Mutating a minibinder against a Lentibacter AsnC-family regulator

The target was an AsnC-family transcriptional regulator from Lentibacter, possibly a single domain of it.

Target sequence: MSDCVFVQLRCKPGTTYKVAEALLLKELHSELYSTSGEWDLLLKVYVPKGEDVGKFVNERLLDVVGIERSLTTLTFKAF

Starting binder sequence: SMKIYLVRAVYYVEAKYGPFIAENRYIYPEEEAKEIYEEIKKNPNQDDGKARIIELEFEEIAEIEEDN

Backbone model:
Amino acid sequence: MSDCVFVQLRCKPGTTYKVAEALLLKELHSELYSTSGEWDLLLKVYVPKGEDVGKFVNERLLDVVGIERSLTTLTFKAF
Amino acid sequence: SMKIYLVRAVYYVEAKYGPFIAENRYIYPEEEAKEIYEEIKKNPNQDDGKARIIELEFEEIAEIEEDN
């Protein structure tokens, strides 16, 4: 069973579509959205069970041009 | 009651095409959060030093009462 996490990316000005295109090749996300405000992209990511979520995500961002900042939120049900 | 904690780890990442800031937020019950926090303290850097930790926080953010 995979863990579901959300990744938000802030991209350098003018690079958001280039970043989104590069991410399609990584097979990282199940869903990708363009967003307004502080963040430019929102990714829904299923991480294989047993993987370190932060490492799994960050490894796949290392060779993407245009990323300025990432935020990965990992949770569980509180109930 | 159940206390919910935030573990916030922020990394300076020396990526192939220039650096970026990566933040990981772990939101878990106290015991799981503490285990995560302690593991990060023990092994703070990632990817052979390419991701260097620059902030690490451990903070209670909520308390959830359980129904009887």

All structures and binding outcomes described here were predicted by computation, and none was measured.

The first variant made the binder mutations A15S, A22F, E23L and Y28W. A15 had rested on target L62 and Y28 on target F76, while A22 grazed target N58 and S70. E23 had formed a salt bridge with target R69 and backbone hydrogen bonds with S70 and T72. Scoring suggested much poorer binding, so the starting design remained the reference, the best design so far. No reliable binding position emerged. Losing the salt bridge may have contributed, but the four mutations could not be separated.

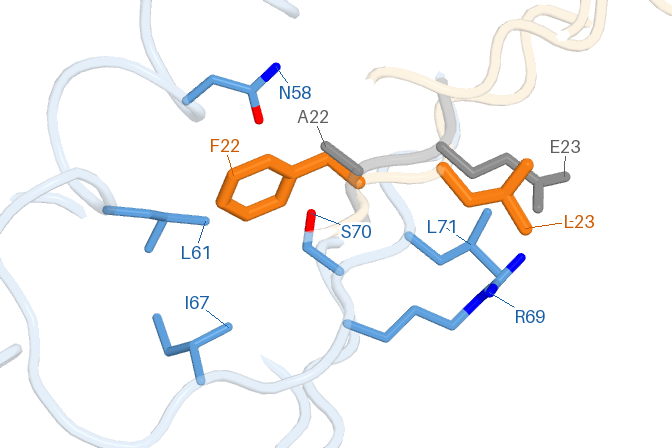
E23L and A22F, overlaid on the reference pose near target N58, R69 and S70, with old side chains gray, new ones orange and target residues blue. Each close-up shows one of several predicted models, with close polar atoms joined by dashes; a bond that most other predictions lack is treated as absent in the text.

P19F, A22V and N24S altered binder strand residues that had only brushed the target, around I67, N58 and T72. Next to the reference, this variant was predicted to bind far worse. It could not be placed with confidence, which hinted that even lightly touching residues help shape the strand.

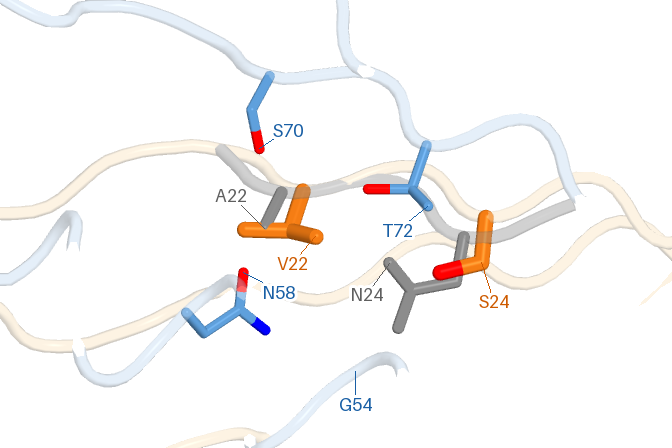
A22V and N24S beside target G54, N58, S70 and T72.

A22K and Y28R put positive charges where alanine had grazed target N58 and S70 and tyrosine had lain against F76. The modelled interface was plausibly much less stable, with no dependable arrangement. Long, charged side chains may have suited neither the alanine's space nor the target's nonpolar ring.

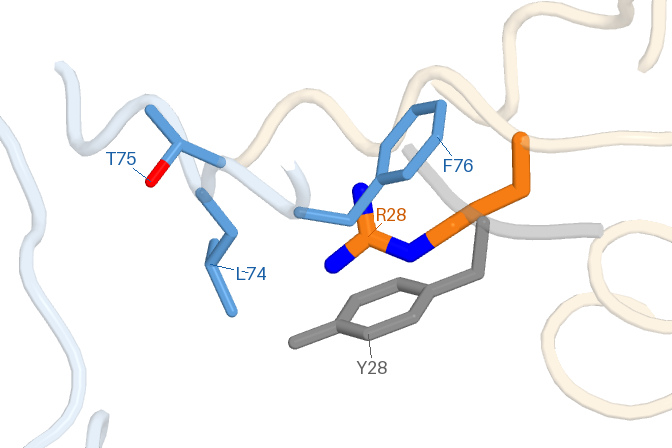
Y28R near target L74, T75 and F76.

E23D and R25Y changed two residues that had contacted target L71 and paired with the backbone of its strand. Scoring the pair suggested poorer binding, and the binder's position became uncertain. Aspartate keeps the charge but is one carbon shorter, so it may have reached target R69 less easily; the tyrosine could also have been responsible.

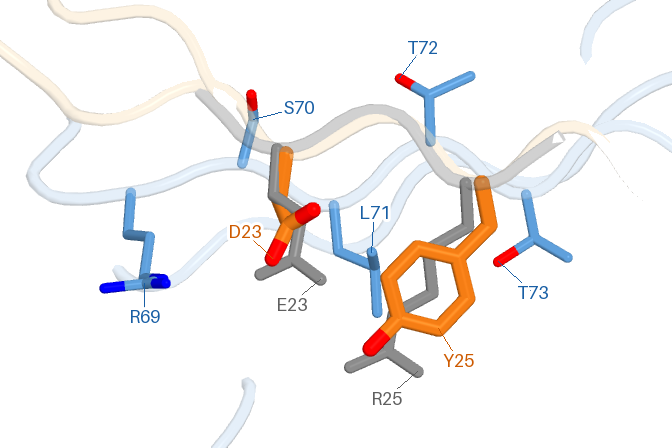
E23D and R25Y along target R69 to T73.

A15P and F20M replaced the alanine on target L62 and the ring lying against target L61, I67 and E68. The variant was predicted to bind about as well as the reference and was not kept. M20 still touched target L61 and I67, but P15 made no lasting contact, and binder K16 lost its backbone bond to target L62. Methionine seemed a tolerable hydrophobic substitute, though the contacts did not explain why the losses cost so little.

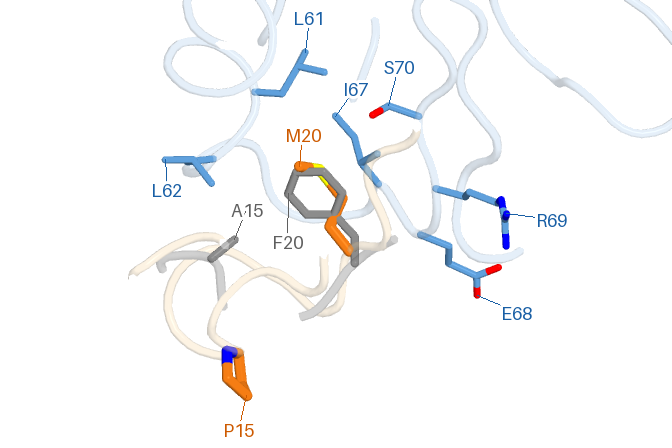
F20M and A15P near target L61, L62, I67 and E68.

K16E, Y28N and D47N came next. K16 had bonded to the backbone of target L62 and touched D63, Y28 had met target F76, and D47 had sat near the like-charged target E59. The predicted interface was plausibly far more stable, and this variant became the reference. N47 lay against target K55 and hydrogen-bonded to its backbone, while binder Q46 gained a bond to target D52. E16 and N28 preserved the earlier contacts. Trading repulsion for a hydrogen bond probably helped, although D47N was not tested alone. The gain came despite new like-charge pairings of binder E16 with target D63 and binder R8 with target R69.

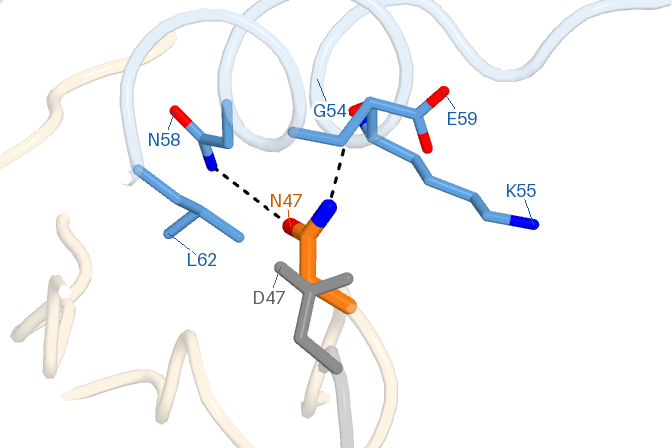
D47N among target G54, K55, N58 and E59.

Q46M removed the glutamine bonded to target D52, and E55D shortened a binder residue with no regular target contact. Scoring these mutations suggested better binding, and both were carried forward. M46 settled against target G54, while D55 stayed out of the interface. Glycine leaves a helix surface exposed, and covering it with methionine may have been worth more than the polar bond.

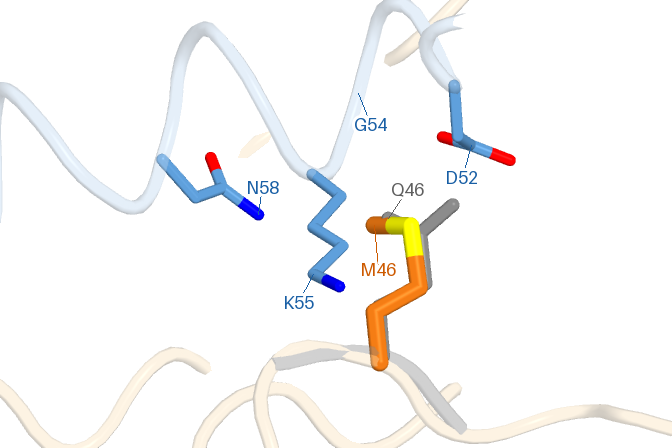
Q46M beside target D52, G54, K55 and N58.

P19F, E23S and R25N replaced the proline skimming target I67, the glutamate paired with target R69 and the arginine on target L71. Compared with the reference, the variant was expected to bind far worse. No convincing complex formed. Serine and asparagine probably offered too little reach across the target strand, and P19F had already appeared in one poor variant.

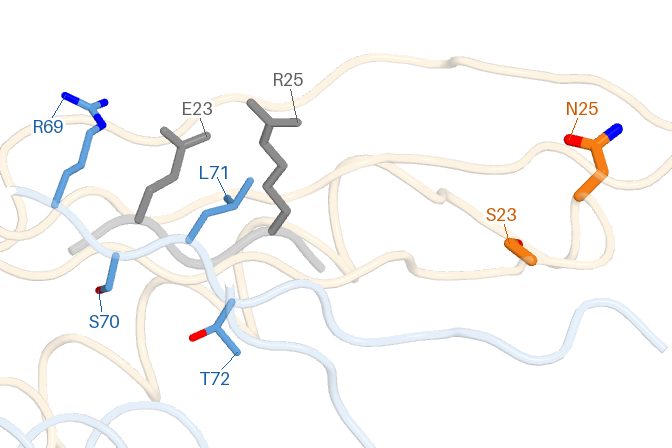
E23S and R25N, overlaid on the reference pose along target R69 to T72.

M46A and N47F changed the binder loop in which M46 had covered target G54 and N47 had by then hydrogen-bonded to both target K55 and N58. The computed interface looked much less stable. A46 lost contact, and F47 touched target G54, K55 and N58 without hydrogen bonds. Nonpolar bulk at 47 apparently could not make up for losing both the amide and the methionine.

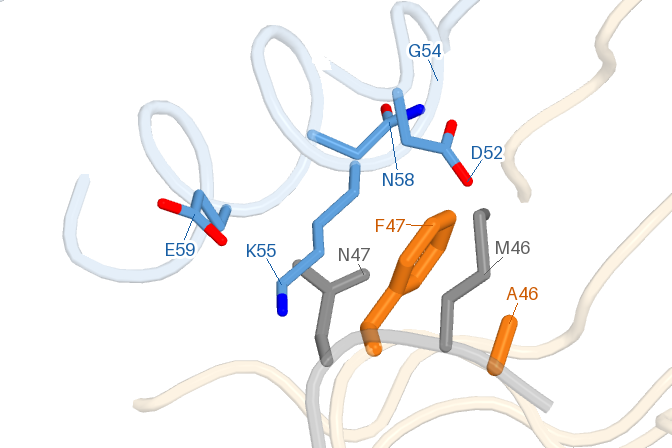
N47F and M46A facing target G54, K55 and N58.

Another variant combined A15Y, I21E, N28I and E66I. A15 had touched target L62, and I21 had leaned on target R69 while pairing with the backbone of E68 and S70. N28 had only grazed target F76, and binder E66 had no lasting partner. Scoring suggested much weaker binding, with no trustworthy placement. Glutamate might seem attractive beside an arginine, but it favors strands less than isoleucine does, one possible cause among several.

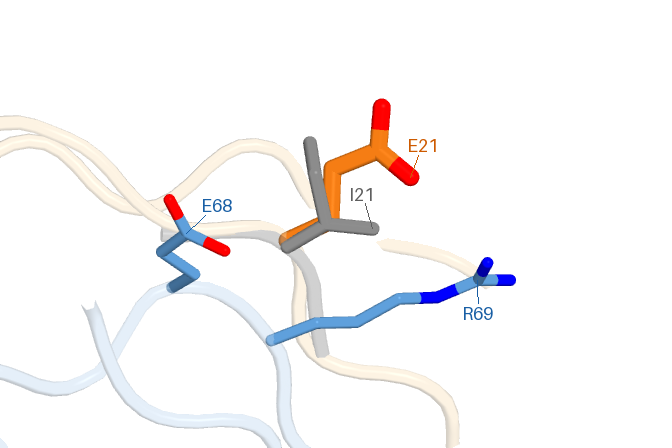
I21E next to target E68 and R69.

I27Y, N45V, I53L and F58L followed. I27 had lightly touched target L74, T75 and F76, and the other three had made no consistent contact. Next to the reference, this variant was predicted to bind better, and all four mutations were kept. Y27 rested on target T73 and formed backbone hydrogen bonds with L74 and F76. The ring may have secured the end of the strand pairing, though indirect help from the other mutations remained possible.

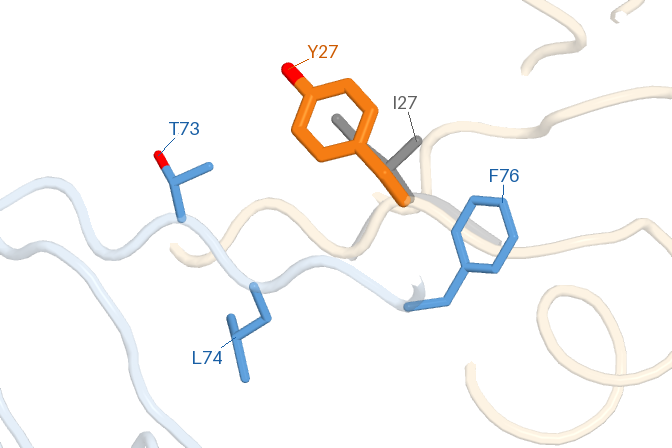
I27Y beside target T73, L74 and F76.

Y27I and N47G removed the ring on target T73 and the amide bonded to target K55 and N58. The resulting interface was modelled as far less stable. I27 kept only the backbone bond to target L74, G47 lost contact, and binder K50 came off target L62. Two anchors had probably weakened together, outweighing new contacts of binder N28 with target F76 and binder M46 with target N58.

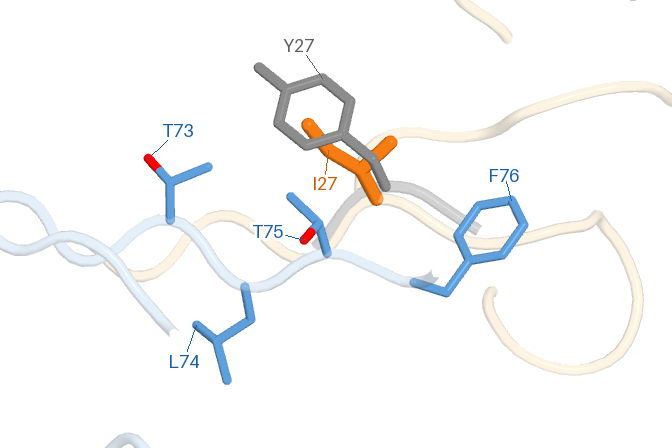
Y27I along target T73 to F76.

F20K, Y27V, P29I and N47M altered four contact points: F20 on target L61 and I67, Y27 on target T73, P29 on target F76, and N47 on target K55 and N58. Scoring pointed to much poorer binding. The binder had no well-defined position. Putting lysine against a hydrophobic patch was a likely cost, given that methionine had seemed acceptable there.

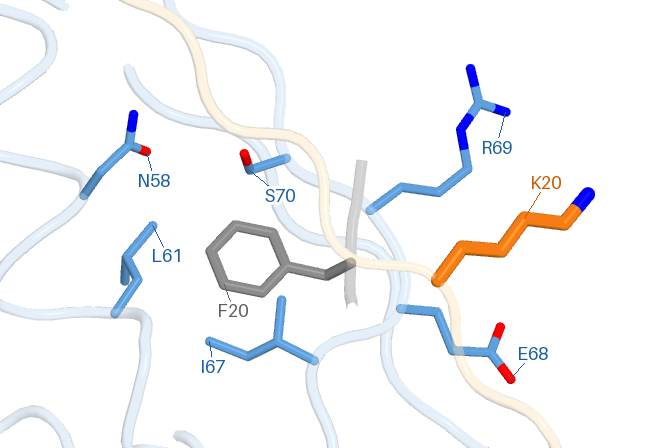
F20K near target L61, I67 and E68.

P19V, N24L, Y27H and P29F all lay along the pairing strand. P19 and N24 had made glancing contacts, whereas Y27 and P29 had sat on target T73 and F76. Against the reference, predicted binding was far worse. Without a reliable complex, the contacts could not show which mutation mattered.

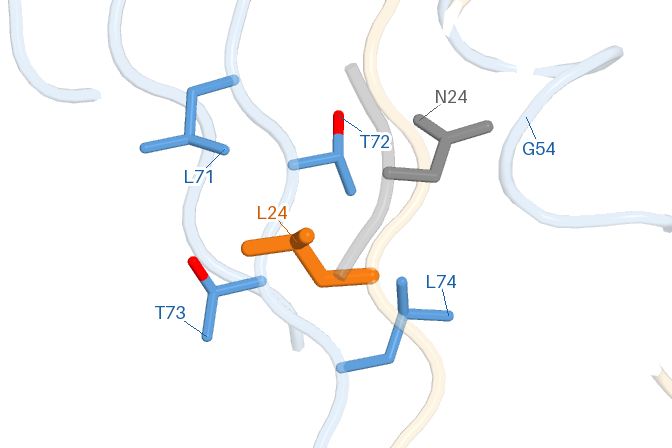
N24L, overlaid on the reference pose near target G54, T72 and L74.

I4Y enlarged a residue touching target F76, and E23R reversed the charge facing target R69. The predicted interface was plausibly much less stable. The binder moved to a different pose, with Y4 out of contact and R23 bonded to the backbone of target S30 and L32. Repulsion between the two arginines may have disfavored the original pairing.

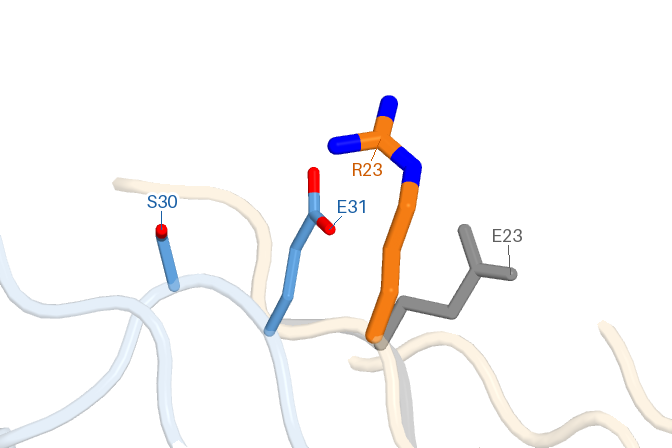
E23R near target S30 and E31, with the reference binder laid onto the variant's pose.

Y17W and N47H replaced the tyrosine on target D63 and V65 and the asparagine bonded to target K55 and N58. Scoring the two suggested much poorer binding. W17 added a bond to the backbone of target D63, but H47 touched target K55, N58 and E59 without hydrogen bonds, and binder Y27 lost its bond to target F76. As with phenylalanine, a ring at 47 seemed unable to do the amide's job.

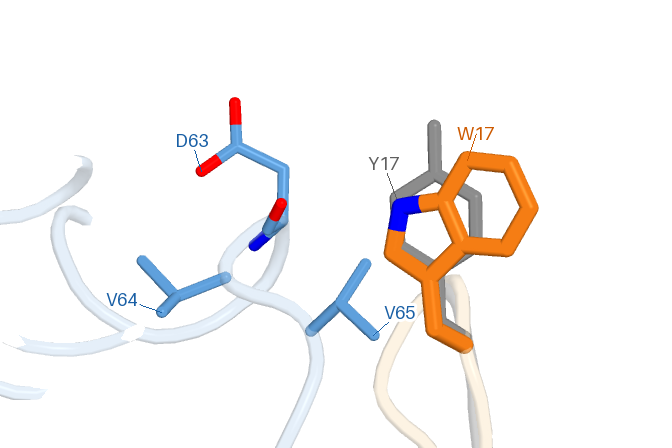
Y17W beside target D63, V64 and V65.

The best design overall carried K16E, I27Y, Y28N, N45V, Q46M, D47N, I53L, E55D and F58L. Its interface was modelled with confidence, and it was predicted to bind far better than the starting design.

Final binder sequence: SMKIYLVRAVYYVEAEYGPFIAENRYYNPEEEAKEIYEEIKKNPVMNDGKARLIDLELEEIAEIEEDN

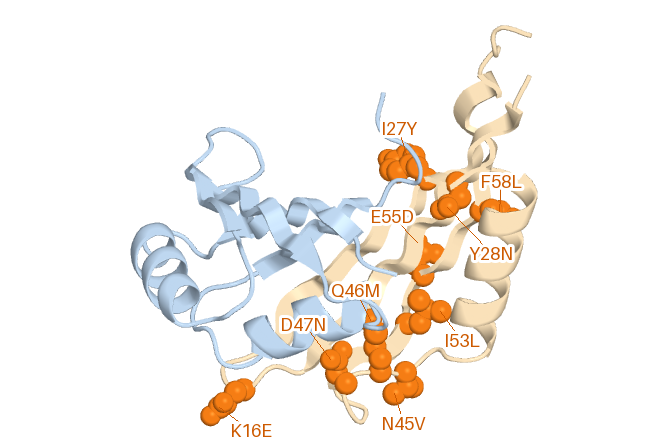
The whole final complex, with the target pale blue, the binder pale orange and side chains that differ from the start as orange spheres.

The predictions favored a binder strand that paired its backbone with target E68 to F76 through positions 21, 23, 25 and 27. Its preferred side chains were isoleucine at 21, glutamate at 23 to reach target R69, arginine at 25 across target L71, and tyrosine at 27 on target T73. Hydrophobic contacts flanked this pairing, with F20 on target L61 and I67, and M2, I4 and P29 on target F76. Against the target helix, the models favored methionine at 46 and a neutral, hydrogen-bonding asparagine at 47.

They disfavored variants that shortened E23 or removed its negative charge, enlarged A22, put a positive charge at 20, or replaced P19, Y27 or N47. Because mutations always came in groups, each single-position preference remained an inference.